A single phenylalanine, exposed on a loop between charged and polar neighbors, was the most distinctive feature of this binding site. It gave a binder a greasy, aromatic surface to lean on, while the helix nearby offered mostly positive charge. The target was a SAM-dependent methyltransferase domain of the Erg6/SMT type from Trichostrongylidae, a family whose best-known members methylate sterols. The binder was an antibody Fv, with a heavy chain (HC) and a light chain (LC).

Target sequence: MSCVDLGCGIGGVMKDLAPTQANLIGITIAANEVEIGNKEFHKLGIDFNCRLIEGDCHSMPLDDDSQDAAYAVYSLKYFPQLDGIMKEVSRILKPGGRFLIYDLIKTEKYDEKNEAHVQVRRLGKLFTTRK

Starting HC and LC sequences: VH: QVQLVQSGAEVKKPGASVKVSCKASGYTFTDDSIHWVRQAPGQGLEWMGNIYPNIGLTNYAEKFKNRVTMTRDTSISTAYMELSRLRSDDTAVYYCARREYRPYLAYWGQGTLVTVSS VL: DIVMTQSPLSLPVTPGEPASISCRSSQNLDDKYFGIYLEWYLQKPGQSPQLLIYKVSNPFSGVPDRFSGSGSGTDFTLKISRVEAEDVGVYYCFQELPRLATFGQGTKVEIK

The two are predicted to dock like this:
Amino acid sequence: MSCVDLGCGIGGVMKDLAPTQANLIGITIAANEVEIGNKEFHKLGIDFNCRLIEGDCHSMPLDDDSQDAAYAVYSLKYFPQLDGIMKEVSRILKPGGRFLIYDLIKTEKYDEKNEAHVQVRRLGKLFTTRK
Amino acid sequence: QVQLVQSGAEVKKPGASVKVSCKASGYTFTDDSIHWVRQAPGQGLEWMGNIYPNIGLTNYAEKFKNRVTMTRDTSISTAYMELSRLRSDDTAVYYCARREYRPYLAYWGQGTLVTVSS
Amino acid sequence: DIVMTQSPLSLPVTPGEPASISCRSSQNLDDKYFGIYLEWYLQKPGQSPQLLIYKVSNPFSGVPDRFSGSGSGTDFTLKISRVEAEDVGVYYCFQELPRLATFGQGTKVEIK
Repeated sequence: MSCVDLGCGIGGVMKDLAPTQANLIGITIAANEVEIGNKEFHKLGIDFNCRLIEGDCHSMPLDDDSQDAAYAVYSLKYFPQLDGIMKEVSRILKPGGRFLIYDLIKTEKYDEKNEAHVQVRRLGKLFTTRK
Repeated sequence: QVQLVQSGAEVKKPGASVKVSCKASGYTFTDDSIHWVRQAPGQGLEWMGNIYPNIGLTNYAEKFKNRVTMTRDTSISTAYMELSRLRSDDTAVYYCARREYRPYLAYWGQGTLVTVSS
Repeated sequence: DIVMTQSPLSLPVTPGEPASISCRSSQNLDDKYFGIYLEWYLQKPGQSPQLLIYKVSNPFSGVPDRFSGSGSGTDFTLKISRVEAEDVGVYYCFQELPRLATFGQGTKVEIK
């Protein structure tokens, strides 16, 4: 199973997900985060299935239909063009792939810890959160 | 400068155990895994297993997994490899090596000859 | 465990001529995004092994340009463009996947 972390920082969420043994690729624009996170993965012995790559989530260095899933955790505030993100996620996901968003939205009823609020499918069905 | 200094040569009888130490210096011991590799006289290199000193995670080659134990003491930056129920074909030089971030094994200990004879 | 098979096991060479060593894995080692953890080591007589090449084709610091690595899938090659007398020894390929590792049998390179 291959999964992408959009706006991964230094890979904190990826480290927590490593026990699933999924192949996790984290995308961040910050080269220093790539180095810090990949060194931590090496130290923990998870560098065979967890890796950070420097990149722009609006144009990810990943092939079409290459990933089983994608997620974004507290990172949407850094993406000024959400439509561009949704297009890229749809591009890289395999048919039936899911996109999970777990983030803070400025509404009084939104539960930021409810990961079931947003899912994305490559088959043209996208879930959108409000800011 | 990075060094891996191993304990001295040992002579053991069949059925005994041996514990080889590998003391690391010149880097942060918990940053990198330590691999153990042996070489019987006139033979090739044989990977035995590794240990991640930070969390104590070990991985053993199938051939050795029921006879080998790899441990570490982070307070003295030392890794250990213990091989039990020794037999004559365990006679070998035993190496430790540091797996760096790239990854690769650029730094090796000097080797420890273990001789098993009756 | 993955099996790594080297050929030839013995390689007599004339100084100044090219040499080539093959290594085949029992499993496909390709990974487009994580890379291929395949390395080459030289053990000179009486010495600990020394790293030559990592991740298939990257020379380690200080390794002469005459050494190059290539390959993908199950088939990997170390080439020495012009063998020198100091290159004698036993060459090993080595793979890691994941957290388990295996050496090839070794290829003894000697002057003939």

Residues are numbered sequentially along each chain shown, not by an antibody scheme. The structures and the outcomes described here were all computed; none was measured, and whether any of these designs really binds is unknown.

The phenylalanine was target Phe48. In the starting model, LC Phe34, Tyr37, Glu96, Pro98 and Arg99 all packed against it, as did HC Arg99. The HC otherwise worked mainly on the helix carrying target Asn38, Lys39, His42 and Lys43. There HC Asp31 formed a salt bridge with Lys43, HC Asp32 hydrogen-bonded to His42, and HC Tyr101 lay across Asn38, Lys39 and His42. At the other edge, LC Lys32 paired with target Asp63, and LC Tyr33 packed on Ile25 and Leu62. This design was the first parent sequence.

The first mutant carried LC Gly35Asp, in CDR-L1. Gly35 had no steady contact with the target, so the mutation added a negative charge beside the interface rather than within it. In terms of binding, Gly35Asp was predicted to be neither a gain nor a loss relative to the parent sequence, which was kept. Asp35 made no steady contact either, which fits a neutral result.

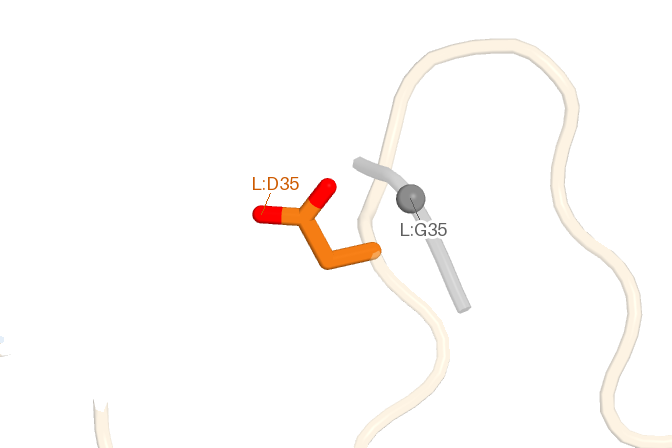
LC Gly35Asp, with the old side chain in gray and the new one in orange; target residues are blue in these close-ups, but none was near enough to be drawn here. Here and below, any dashes link polar atoms that lie close in one sampled model; the description keeps to bonds found in a majority of the models.

The next mutation, HC Asp32Val, was in CDR-H1, where Asp32 hydrogen-bonded to target His42. Relative to the parent sequence, Asp32Val was predicted to disfavor complex formation with the target, so the parent stayed in place. Val32 packed on His42, and new hydrogen bonds appeared from the HC Ser33 backbone to His42 and from LC Tyr33 to target Ser66. These did not make up the difference, probably because valine is uncharged and nonpolar, and could not replace aspartate's polar contact beside a positively charged helix.

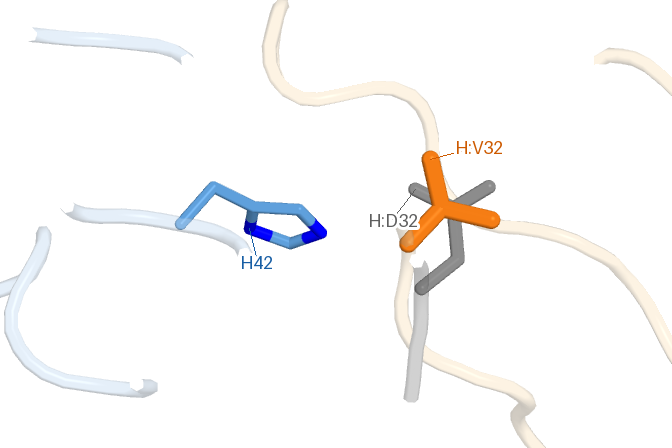
HC Asp32Val beside target His42.

A change was then made in CDR-L3: LC Pro98Arg. Pro98 had packed on target Phe48. The predicted outcome for binding was an improvement, and this mutant became the new parent sequence. Arg98 still packed on Phe48, as a long arginine side chain can do against an aromatic ring. Meanwhile HC Arg99 lost its side-chain hydrogen bond to His42, its salt bridge with target Asp47 and its packing on Phe48. The listed contacts therefore do not explain the gain.

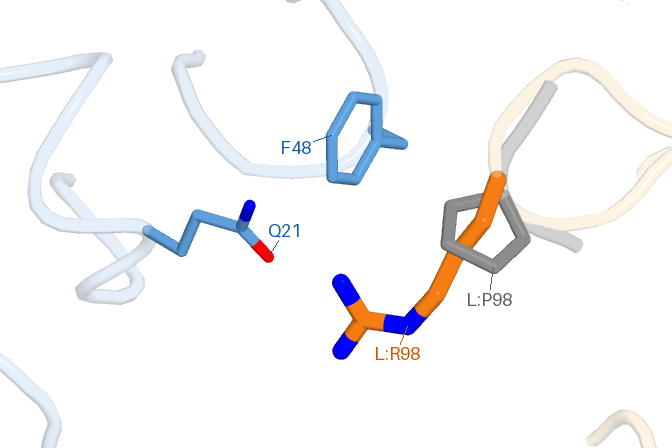
LC Pro98Arg near target Gln21 and Phe48.

On that new parent, HC Leu57Phe altered the end of CDR-H2, where Leu57 only grazed target Leu44. The Leu57Phe mutant was predicted to show weaker binding than the parent sequence, which was retained. Phe57 had no steady contact with the target. The larger ring may simply have fitted less well at this margin.

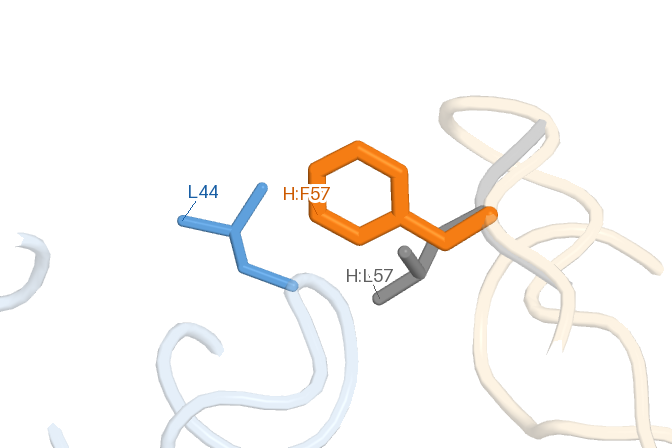
HC Leu57Phe near target Leu44.

HC Tyr101Thr came next, in CDR-H3. Tyr101 packed on target Asn38, Lys39 and His42, and its backbone hydrogen-bonded to His42. In terms of binding, Tyr101Thr was predicted to be a large step backward from the parent sequence, and it was not carried forward. Thr101 kept only its packing on His42. Threonine is much smaller than tyrosine and has no ring, so the likely cause was the loss of a broad surface over the helix.

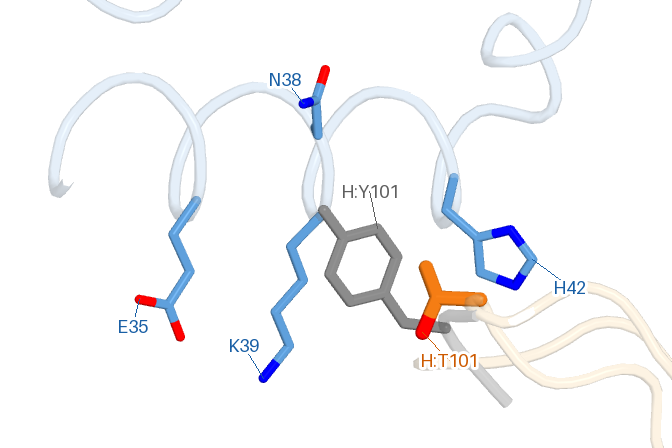
HC Tyr101Thr with target Glu35, Asn38, Lys39 and His42.

The next mutation, LC Asp31Asn, was in CDR-L1. Asp31 had no steady contact with the target, and the mutation removed its negative charge while keeping a side chain of similar size. Relative to the parent sequence, Asp31Asn was predicted to favor complex formation with the target, and it was carried forward alongside Pro98Arg. Asn31 came only marginally within reach of Phe48. Losing the charge may have helped, but so slight a contact does not account for the gain.

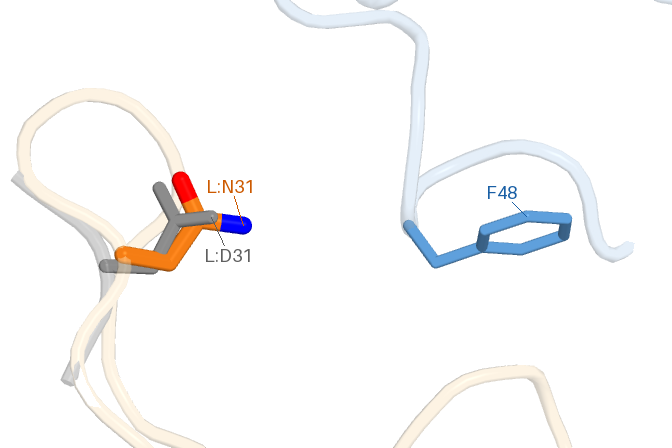
LC Asp31Asn near target Phe48.

A change was made to LC Arg99 in CDR-L3: Arg99Tyr. The arginine side chain hydrogen-bonded to the backbone of target Gly45 and packed on both Gly45 and Phe48. The predicted outcome for binding was a large decline, and the parent sequence was kept. Tyr99 made only glancing contact with Gln21 and Phe48. Around it, LC Tyr37 and Glu96 packed on Phe48, but Tyr37 lost its hydrogen bond to Asp47 and Arg98 lost its packing on Phe48. Tyrosine is aromatic but lacks arginine's long, charged reach, which is probably why the Gly45 contacts disappeared.

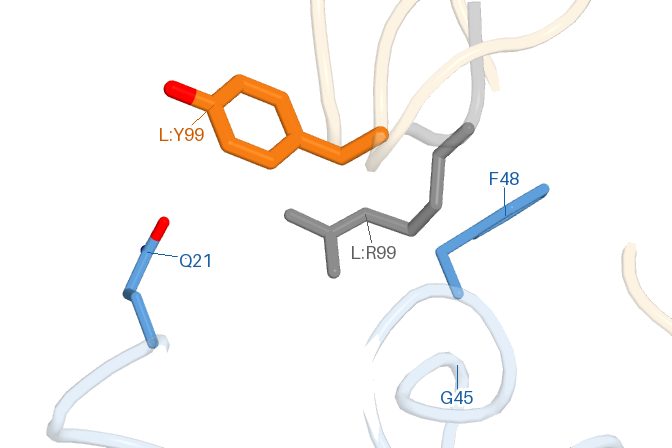
LC Arg99Tyr with target Gln21, Gly45 and Phe48.

Two positions away, LC Leu97Ser replaced a greasy side chain with a small polar one. Leu97 had no steady contact with the target. The Leu97Ser mutant was predicted to show binding on par with the parent sequence, which was left unchanged. Ser97 also had no steady contact, in keeping with a position that did little at the interface.

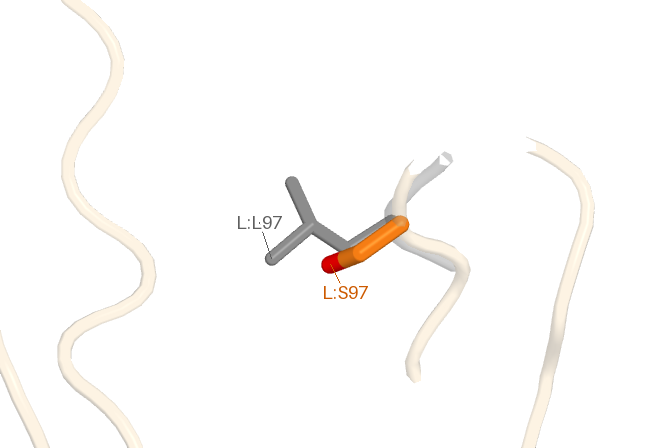
LC Leu97Ser, with no target residue close enough to be drawn.

LC Arg99 was then changed again, this time by Arg99Gly, which removed the side chain that held Gly45 and Phe48. In terms of binding, Arg99Gly was predicted to be a step backward from the parent sequence, though a smaller one than Arg99Tyr, and it was set aside. Gly99 just brushed Phe48. With no side chain, glycine could not supply the lost hydrogen bond to the Gly45 backbone, a loss it shared with the tyrosine mutant.

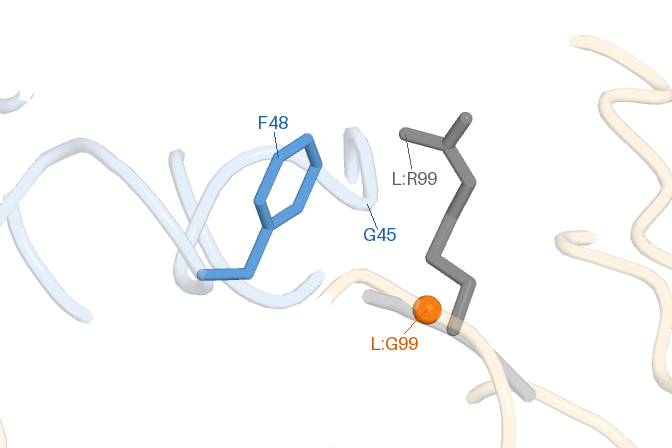
LC Arg99Gly with target Gly45 and Phe48.

HC Asp32Gly revisited the residue that hydrogen-bonded to His42, now stripping away its side chain altogether. Relative to the parent sequence, Asp32Gly was predicted to strongly disfavor complex formation with the target, and the parent stood. The model did not place this mutant reliably enough for its contacts to be read. Glycine has neither charge nor a polar side chain, so the loss of aspartate's interaction is a reasonable, if unconfirmed, explanation.

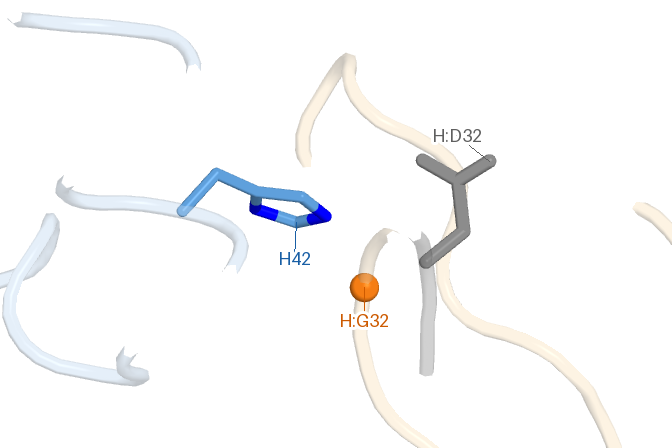
HC Asp32Gly beside target His42.

At the same position, a further change was made: HC Asp32Tyr, exchanging the small acid for a large aromatic residue. The predicted outcome for binding was a decline, and the parent sequence was retained. Tyr32 packed on target Lys39, HC Asp31 packed on and formed a salt bridge with Lys39, and the HC Ser33 backbone hydrogen-bonded to His42. Against this, the HC Tyr101 backbone lost its hydrogen bond to His42, LC Tyr37 lost its own to Asp47, and LC Arg99 no longer packed on Gly45. The bulk of tyrosine may have disturbed the surrounding arrangement.

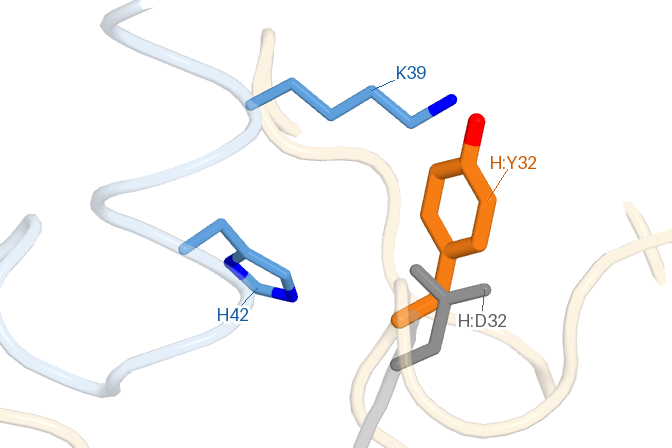
HC Asp32Tyr with target Lys39 and His42.

LC Gly35Asp was then tried on the current parent, which carried Pro98Arg and Asp31Asn. In this setting Gly35 just reached target Arg51. The Gly35Asp mutant was predicted to show stronger binding than the parent sequence, and it became the new parent. Asp35 itself had no steady contact. However, LC Asn31 gained a hydrogen bond to target Asn23, LC Tyr37 packed on Asp47, and LC Lys55 no longer sat close to the like-charged Arg51. LC Phe34 lost its backbone hydrogen bond to Arg51. Relief of the charge repulsion may have contributed. The same mutation had been neutral on the starting design, so its effect seemed to depend on context, but these trials do not show which earlier mutation mattered.

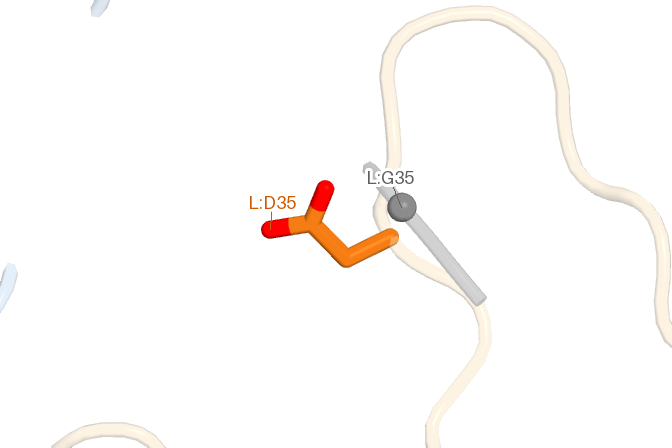
LC Gly35Asp in the later parent, with no target residue close enough to be drawn.

HC Tyr101Phe kept the aromatic ring over Asn38, Lys39 and His42 but removed the hydroxyl. In terms of binding, Tyr101Phe was predicted to be neither a gain nor a loss relative to the parent sequence, which was kept. Phe101 preserved the packing on all three residues and the backbone hydrogen bond to His42. Together with the threonine result, this suggests that the ring mattered more than the hydroxyl.

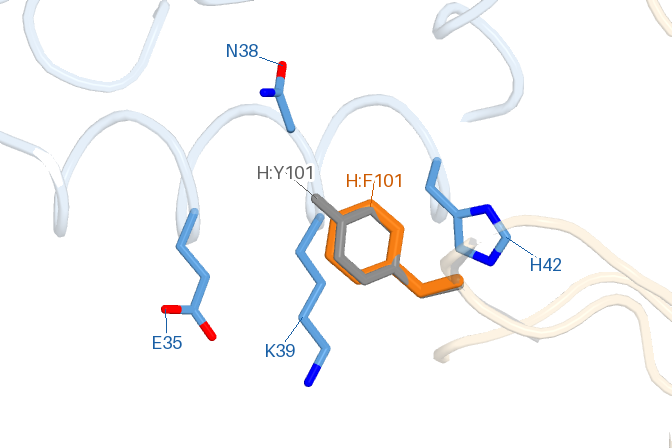
HC Tyr101Phe with target Glu35, Asn38, Lys39 and His42.

HC Asp32Arg reversed the charge at the position that hydrogen-bonded to His42. Relative to the parent sequence, Asp32Arg was predicted to strongly disfavor complex formation with the target, and it was not adopted. Arg32 had no steady contact, and the HC Arg99 backbone lost its hydrogen bond to His42. Repulsion from the nearby lysines is a likely reason.

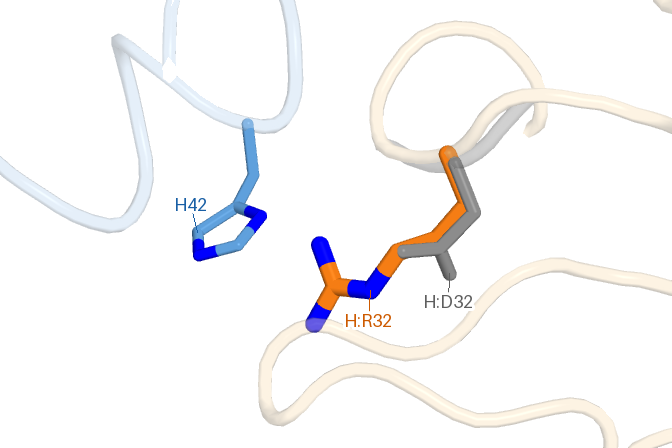
HC Asp32Arg beside target His42.

The overall best design was therefore the parent carrying three LC mutations, Asp31Asn, Gly35Asp and Pro98Arg, with the HC unchanged. It was predicted to bind far better than the starting design.

Final HC and LC sequences: VH: QVQLVQSGAEVKKPGASVKVSCKASGYTFTDDSIHWVRQAPGQGLEWMGNIYPNIGLTNYAEKFKNRVTMTRDTSISTAYMELSRLRSDDTAVYYCARREYRPYLAYWGQGTLVTVSS VL: DIVMTQSPLSLPVTPGEPASISCRSSQNLDNKYFDIYLEWYLQKPGQSPQLLIYKVSNPFSGVPDRFSGSGSGTDFTLKISRVEAEDVGVYYCFQELRRLATFGQGTKVEIK

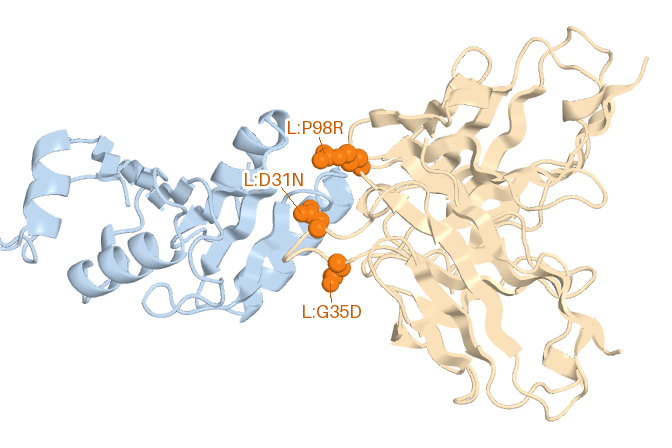
The whole final complex, with the target in pale blue, the binder in pale orange and the side chains that differ from the start as orange spheres.

Taken together, the predictions favored a binder that matched each part of this site with a different chemistry. Facing the helix, HC position 32 wanted aspartate: valine and tyrosine were predicted to be worse, and glycine and arginine far worse. HC position 101 wanted a broad aromatic ring, with tyrosine and phenylalanine about equal and threonine much poorer. Around Gly45 and Phe48, LC position 99 wanted arginine, since neither tyrosine nor glycine kept its hydrogen bond to the Gly45 backbone. Arginine was also favored over proline at LC position 98, for reasons the contacts left open.

At the edge of the site, asparagine was favored over aspartate at LC position 31, while aspartate at LC position 35 helped only in the later parent. LC position 97 tolerated serine, and HC position 57 was better left as leucine than enlarged to phenylalanine. HC Asp31, LC Lys32 and LC Phe34 also made prominent modelled contacts, with Lys43, Asp63 and the Phe48 region respectively, but they were never varied, so their importance remains an inference. The main things to avoid were positive charge or a missing side chain at HC position 32, loss of the ring at HC position 101, and loss of arginine at LC position 99.